Client: Which surface of the target does this minibinder cover?

Consultant: It lies across a patch of strands, loops and short helical stretches, with both aromatic and polar side chains, on ribosome-recycling factor from Clostridioides difficile. Every structure and binding effect here is a computed prediction, with no experimental measurement behind it.

Client: The target sequence is: MKLEIHKQLEEKMNGTIDALKFEFGTIRAGRANAQMLDKIRVDYYGTPTPINQIGAISVPEPRILMISPWDKSAMHEIEKAIANSDLGLNPSNDGEVIRLSVPALTEERRKELAKKASKAAEEFKVRIRNERRDANEKIKKMEKGGELTEDELKKAQDEVQKMTDKFIKEIDTLLSKKEKDIMEV

The 71-residue starting binder is: SDAAIVASALAFLQIMIGKSKANGLDDIAKKYEAVYAKIDAEPTVENIEKNLAEIKRLPDEFPKAYKRVHQ

Co-folded model of the target and the binder:
Amino acid sequence: MKLEIHKQLEEKMNGTIDALKFEFGTIRAGRANAQMLDKIRVDYYGTPTPINQIGAISVPEPRILMISPWDKSAMHEIEKAIANSDLGLNPSNDGEVIRLSVPALTEERRKELAKKASKAAEEFKVRIRNERRDANEKIKKMEKGGELTEDELKKAQDEVQKMTDKFIKEIDTLLSKKEKDIMEV
Amino acid sequence: SDAAIVASALAFLQIMIGKSKANGLDDIAKKYEAVYAKIDAEPTVENIEKNLAEIKRLPDEFPKAYKRVHQ
């Protein structure tokens, strides 16, 4: 049985998942990936521009990022933006592409980042469970107000639980993927 | 790859079209749309290089056009 409350709950839980994905994007993976450059803005003729809009970003080797600009006159500005960032990466420029050597994570650092990801996942599960609680309280008030029978109350709360289980499982899936990304050499 | 480079350029142009329209800069949006169409019709690195002067000029024009419309 689906009520308007279930639609609103799904929207809230999707928003919670999106927030977790964003937080995971801030946690460095063990291999080079293009997302490491997402926050960098290049001064492209006076317009702050993401690197992926000035060139192709690829990973030719596990710890090498390569940037192939469609406008080679922007190479100096790209290097400058990377050097001014807090990534601590040392770009090299051969006149055709920019390469970034990404240092390997130590075992200690990998454990630290995995713990951070696990802690974030648990925090977001708590948010999902709070959203479950709020939805169940609203449904119970509808039954007490005569809008739902006892049978309809039970069916509506079962739907909330199904939705909760789905989103908890999604968080587990996202965490497992993130842990693998952190542990890859 | 050449395909990924072309995709990056088209993405830039598409974003600038959207920004121009959102800020009431229809003349700038039309210029970006024209360049987008030229590159999309022949999606090669060579065609990007051929049109590079216009692609480079439009980001410089955007802040100036914005000031004129929103004074």
């Amino acid at each position: 049985m689906k009520l308007e409350i279930h639609k609103q709950l799904e929207e809230k839980m999707n928003g919670t998942i999106d927030a977790l994905k964003f937080e995971f994007g801030t946690i460095r993976a063990g291999r080079a990936n293009a997302q490491m450059l997402d926050k960098i803005r290049v001064d492209y003729y006076g317009t702050p521009t993401p690197i992926n809009q000035i060139g192709a970003i690829s990973v030719p080797e596990p710890r090498i990022l390569m940037i192939s600009p469609w406008d080679k006159s922007a190479m100096h500005e790209i290097e400058k933006a990377i050097a001014n960032s807090d990534l601590g990466l040392n770009p090299s420029n051969d006149g055709e592409v920019i390469r970034l050597s990404v240092p390997a994570l130590t075992e200690e650092r990998r454990k630290e980042l995995a713990k951070k990801a696990s802690k974030a996942a648990e925090e977001f599960k708590v948010r999902i469970r709070n959203e479950r609680r709020d939805a169940n309280e609203k449904i119970k008030k509808m039954e007490k107000g005569g809008e739902l029978t006892e049978d309809e109350l039970k069916k509506a709360q079962d739907e909330v639980q199904k939705m909760t289980d789905k989103f908890i499982k999604e968080i587990d899936t996202l965490l497992s993927k993130k842990e693998k990304d952190i542990m890859e050499v | 790859s050449d395909a990924a480079i072309v995709a990056s350029a088209l993405a830039f142009l598409q974003i600038m079209i959207g920004k121009s329209k959102a800020n009431g800069l229809d003349d700038i949006a039309k210029k970006y749309e024209a360049v987008y169409a030229k590159i999309d019709a022949e999606p090669t690195v060579e065609n990007i290089e051929k049109n590079l002067a216009e692609i480079k000029r439009l980001p410089d024009e955007f802040p100036k056009a914005y000031k004129r419309v929103h004074q």

The first mutant combines Ser8Met, Ile15Thr, Lys56Val and Pro59Gln in the binder. Does it cost us any binding?

Consultant: In binder helix 1, Ser8 hydrogen-bonds to the target's Trp70 and the backbone of its Asn52 and Gly55, while Ile15 rests on target Gln53. In helix 3, Lys56 hydrogen-bonds to target Tyr45 and Ser73, and Pro59 meets target Tyr44 and Thr47. Yes, predicted binding falls sharply. No reliable bound arrangement emerges, and the blame cannot be assigned to one replacement.

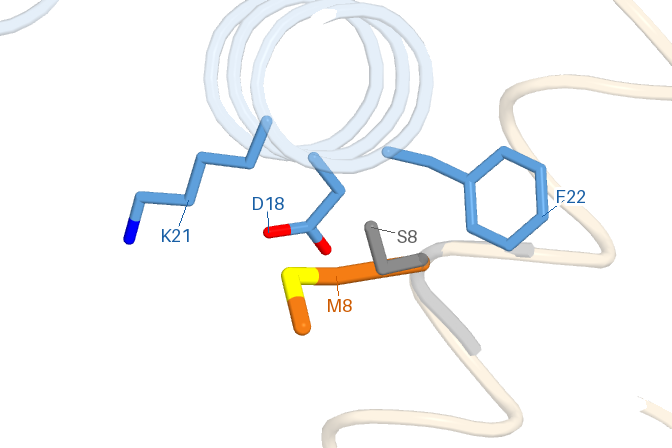
Ser8Met is shown near target Asp18, Lys21 and Phe22, with the old binder overlaid on the new pose, the old side chain gray, the new one orange and target residues blue. Throughout, dashed lines are the polar contacts of just the one model drawn; the text counts only contacts that most of the models share.

Client: Does the Lys56Tyr mutant hold the target more tightly?

Consultant: Besides its hydrogen bonds, Lys56 lies against target Tyr45 and Asp71. Seemingly not; its modelled grip loosens greatly. The binder has no dependable placement, perhaps because a rigid ring cannot reproduce lysine's polar contacts in this setting.

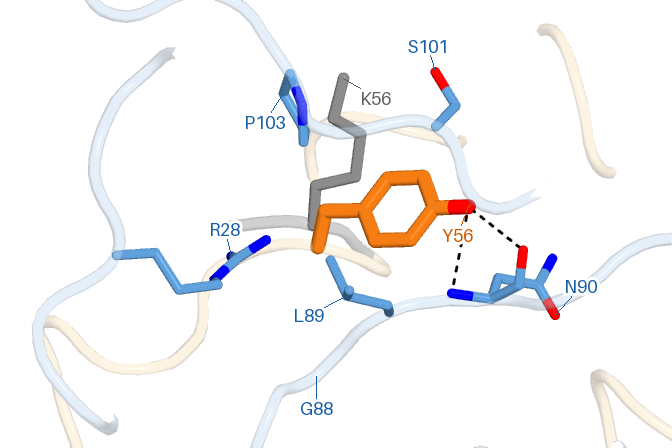
Lys56Tyr is shown with target Arg28, Asn90 and Pro103, the old binder overlaid on the new pose.

Client: True or false: Leu52Arg with Asp60Tyr would favor binding.

Consultant: In helix 3, Leu52 sits against target Trp70 and Asp71, while Asp60 only grazes target Tyr45. False; the pair is predicted to disfavor binding strongly. The pose is unresolved. Losing a nonpolar partner for the tryptophan is a plausible cause, though neither replacement is isolated.

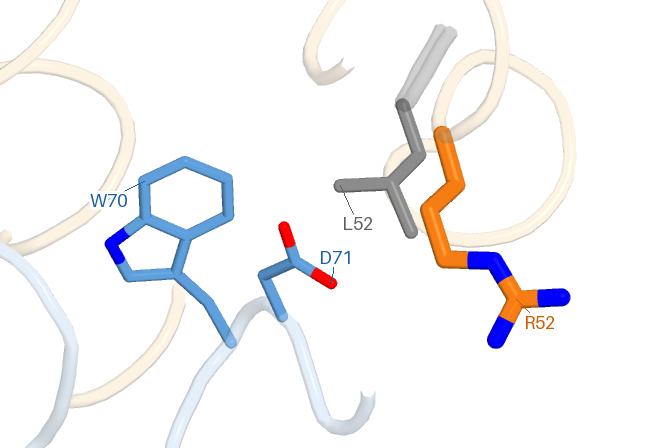
Leu52Arg is shown beside target Trp70 and Asp71.

Client: Would swapping in the mutant with Phe12Gln and Pro59Val improve our hit?

Consultant: Phe12, in helix 1, nestles among target Tyr44, Thr49, Gln53 and Trp70, and Pro59 shares that tyrosine. No, it is a large predicted setback. There are no trustworthy new contacts to describe. Glutamine probably fills this aromatic site poorly, although the valine may contribute.

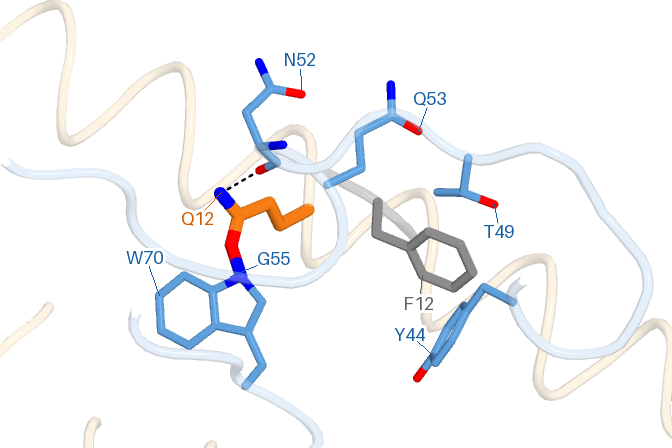
Phe12Gln is shown among target Tyr44, Thr49, Gln53 and Trp70.

Client: Should Ile15Thr alone be considered a gain-of-binding mutant?

Consultant: Ile15 leans on target Gln53. Yes, it gains predicted binding and replaces the start as the best design so far. Thr15 hydrogen-bonds to that glutamine, so the likely benefit is a hydroxyl that suits the polar amide while keeping a branched shape.

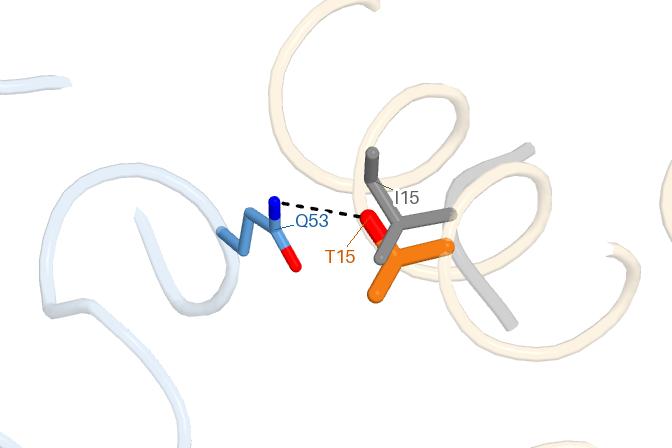
Ile15Thr is shown beside target Gln53.

Client: Does adding Glu46Ala and Lys56Tyr cost us anything?

Consultant: Glu46, in helix 3, has no lasting target contact, and Lys56 still bonds to target Tyr45 and Ser73. Yes, much of the computed binding is lost. Ala46 makes no steady contact, while Tyr56 meets target Trp70 and Lys72. The binder shifts, its Phe12 leaving target Tyr44 and gaining Ile54. The new packing apparently fails to repay what is lost.

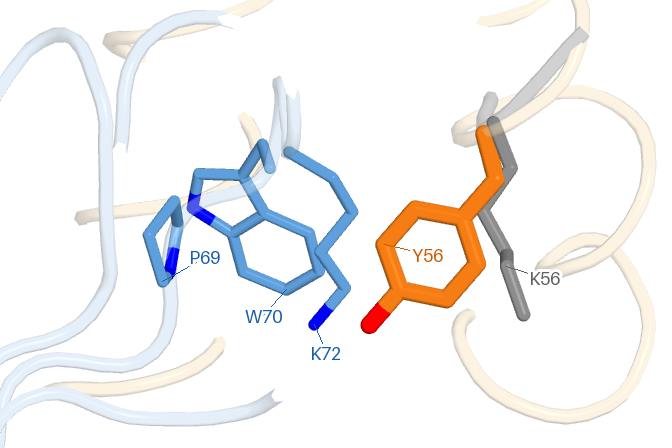
Lys56Tyr is shown with target Pro69, Trp70 and Lys72, the old binder overlaid on the new pose.

Client: True or false: relative to the best design so far, Thr15Ile, Asp40Lys, Lys56Tyr and Pro59Gly together would favor binding.

Consultant: Thr15 bonds to target Gln53, Lys56 bonds to target Tyr45 and Ser73, and Pro59 rests on target Tyr44. Asp40, in helix 2, has no steady partner on the target. True; predicted binding improves, and all four replacements carry forward.

The binder repositions, with Ile15 against target Gln53, Tyr56 against target Trp70 and Lys72, and Gly59 just brushing target Asp71. Its Met16 now reaches target Tyr44, while Lys40 stays unengaged. This design differs from the lone Lys56Tyr mutant only by Asp40Lys and Pro59Gly, so one or both make the difference. Removing the rigid proline may let helix 3 settle in a way that accommodates the tyrosine.

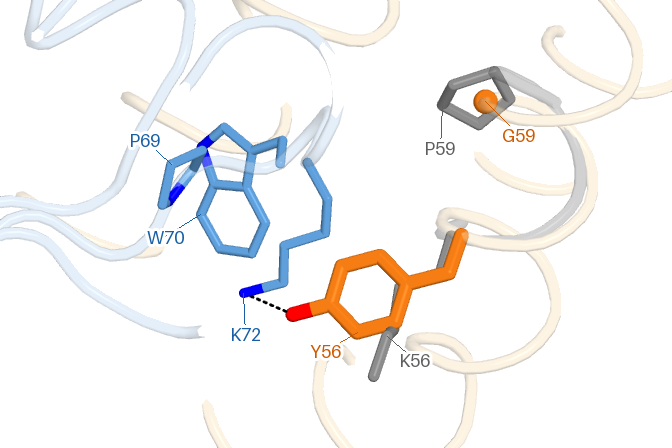
Lys56Tyr and Pro59Gly are shown with target Pro69, Trp70 and Lys72, the old binder overlaid on the new pose.

Client: Would moving to the mutant with Ala9Leu and Ser20Ala improve our hit?

Consultant: In helix 1, Ala9 touches target Trp70, and Ser20 has no regular contact. No, the predicted change is lateral, so neither is kept. Leu9 also touches the tryptophan, but binder Tyr56 loses it, suggesting that one contact is traded for another.

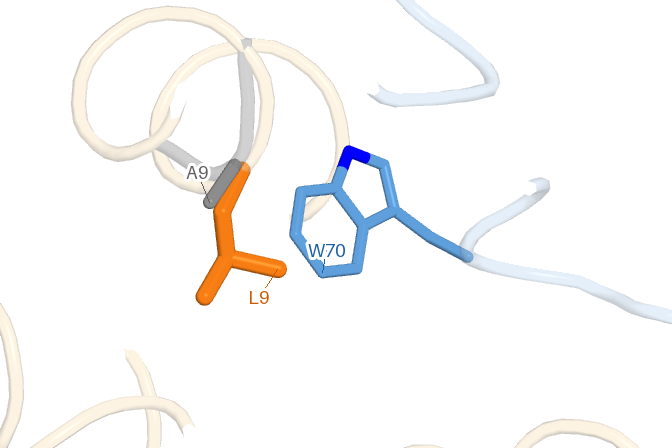
Ala9Leu is shown beside target Trp70.

Client: Should Phe12Val, Leu52Tyr, Ile55Trp and Gly59Glu together count as a gain of binding?

Consultant: Phe12 now lies against target Tyr44, Trp70 and Asp71, and Leu52 against the same tryptophan. Ile55 and Gly59 merely skim target Trp70 and Asp71, respectively. No, this mutant is expected to lose binding heavily. It finds no convincing pose. A gap at position 12, crowding around the tryptophan or repulsion from the aspartate could each contribute.

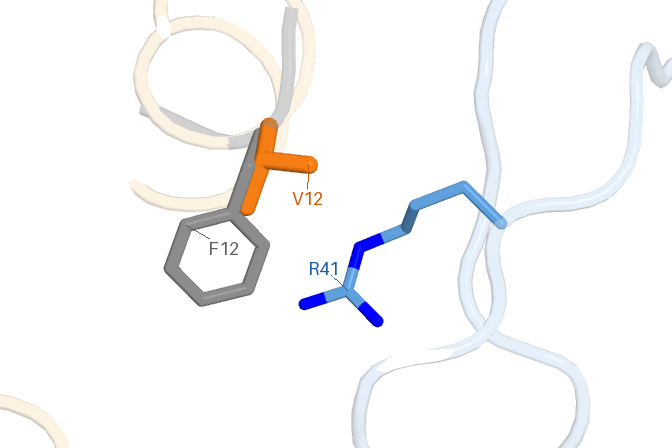
Phe12Val is shown near target Arg41, the old binder overlaid on the new pose.

Client: Do Met16Val and Tyr56Arg cost us any binding?

Consultant: Met16, in helix 1, rests on target Tyr44, and Tyr56 on target Trp70 and Lys72. No cost; predicted binding holds, and the best design so far stays. Val16 scarcely reaches the tyrosine, and Arg56 brings its positive charge close to the target lysine. New contacts may compensate: binder Lys19 hydrogen-bonds to the backbone of target Tyr45, and binder Pro63 meets target Ser73.

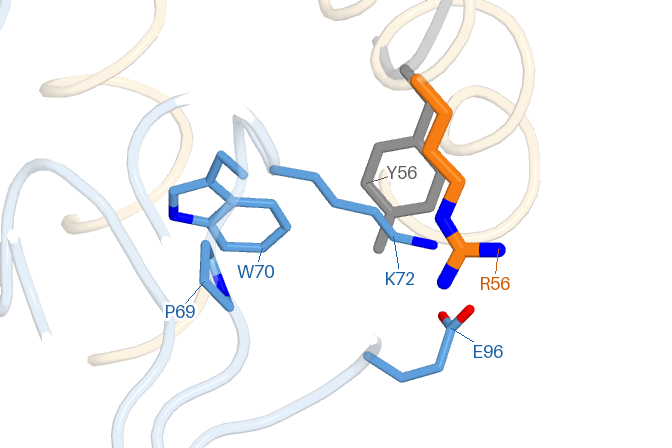
Tyr56Arg is shown with target Pro69, Trp70, Lys72 and Glu96.

Client: Does Phe12Val by itself give a tighter hold?

Consultant: The phenyl ring spans target Tyr44, Trp70 and Asp71. Seemingly not; the computed grip is far weaker. No credible docking remains, and here a single replacement is responsible. Valine is probably too short to bridge the target's aromatic rings.

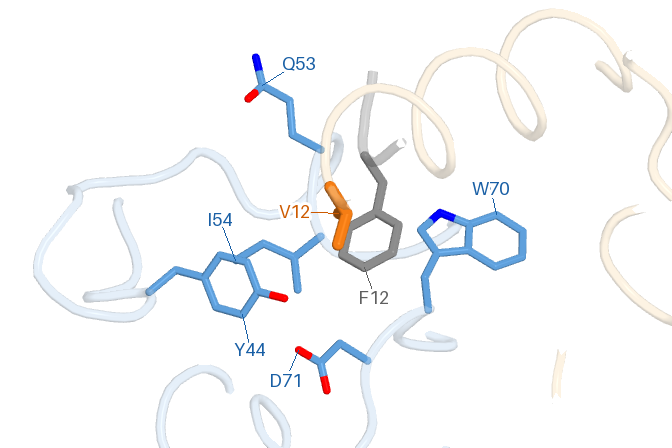
Phe12Val is shown among target Tyr44, Gln53, Ile54, Trp70 and Asp71.

Client: True or false: Ala9Leu with Met16Leu would favor binding.

Consultant: Ala9 contacts target Trp70, and Met16 contacts target Tyr44. False; predicted binding is essentially unaffected, and the pair is not retained. Each leucine keeps its predecessor's partner. Binder Lys19 gains a hydrogen bond to the backbone of target Tyr45, while binder Ser8 and Ile15 lose packing against target Trp70 and Gln53, respectively. These changes may roughly cancel.

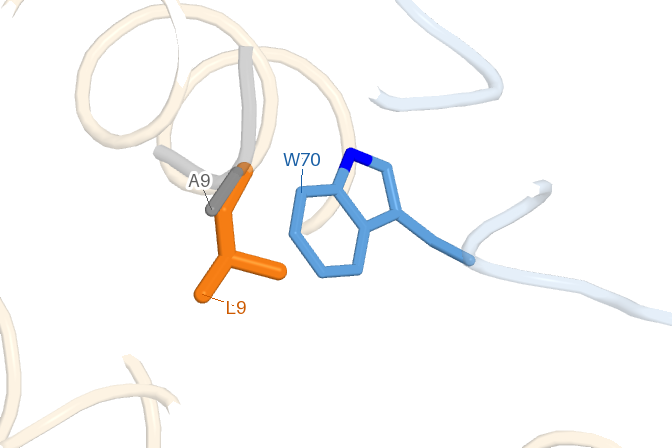
Ala9Leu is shown next to target Trp70.

Client: Would exchanging the best design so far for its Ser8Tyr mutant improve our hit?

Consultant: Ser8 tucks against target Trp70, hydrogen-bonding to it and to the backbone of target Asn52 and Gly55. No, the prediction is a major setback. The binder's position becomes uncertain. Tyrosine has a hydroxyl too, but its bulky ring probably cannot fit where serine does, which would also suit the loss in the mutant containing Ser8Met.

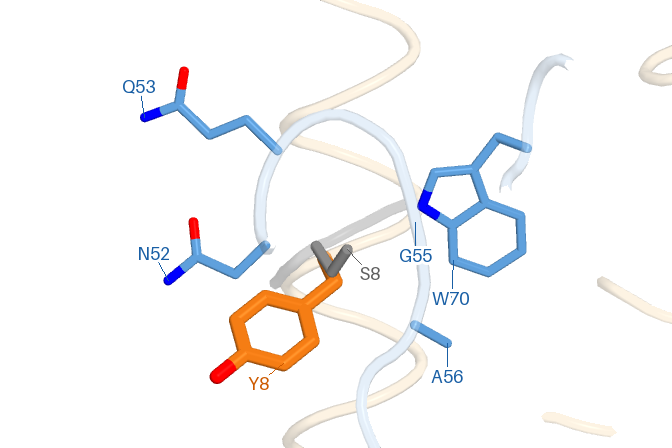
Ser8Tyr is shown with target Asn52, Gln53, Gly55, Ala56 and Trp70.

Client: Should Ala22Glu with Pro63Gly be considered a gain-of-binding mutant?

Consultant: Ala22, in helix 1, has no persistent target contact, and Pro63, in helix 3, lightly brushes target Tyr45. Yes, it gains slightly in predicted binding, and both replacements are kept. Glu22 and Gly63 engage the target no more than their predecessors, although binder Phe12 regains target Gln53. Contacts at the replaced positions do not explain the gain.

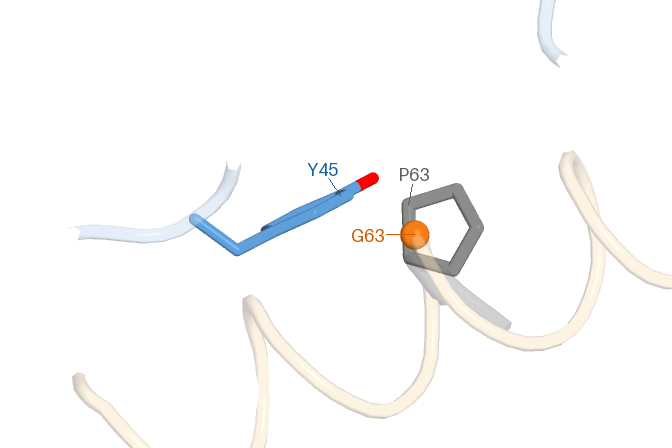
Pro63Gly is shown beside target Tyr45.

Client: Which design is best overall?

Consultant: That last mutant, which is predicted to bind far better than the start and has a confidently modelled interface. It carries Ala22Glu, Asp40Lys, Lys56Tyr, Pro59Gly and Pro63Gly, with position 15 back to isoleucine.

Its sequence is: SDAAIVASALAFLQIMIGKSKENGLDDIAKKYEAVYAKIKAEPTVENIEKNLAEIYRLGDEFGKAYKRVHQ

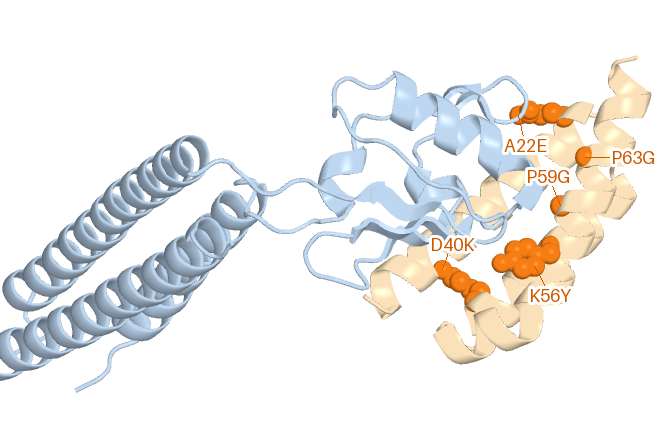
The final complex is shown with the target pale blue, the binder pale orange and side chains that differ from the start as orange spheres.

Client: So what does this target want from a binder?

Consultant: The predictions favor a largely nonpolar cradle around target Trp70, formed by binder Ile5, Ala9, Phe12, Ile48, Leu52 and Tyr56. The clearest preferences are a small hydrogen-bonding serine at binder position 8 and a phenyl ring at 12, reaching between target Tyr44 and Trp70. Alongside, binder Met16, Lys19, Phe62 and Tyr66 cover the target's Tyr44 and Tyr45.

Binder positions 9 and 16 appear to tolerate other aliphatic side chains without gain. Threonine at 15 helps in the starting pose but is untested in the final one. Tyrosine at 56 is favored only in the company of Lys40 and Gly59, so treat those as a set. The predictions argue against bulk at 8 and against removing the ring at 12, and, less certainly because other replacements come with them, against charge or large rings at 52 and a large ring at 55.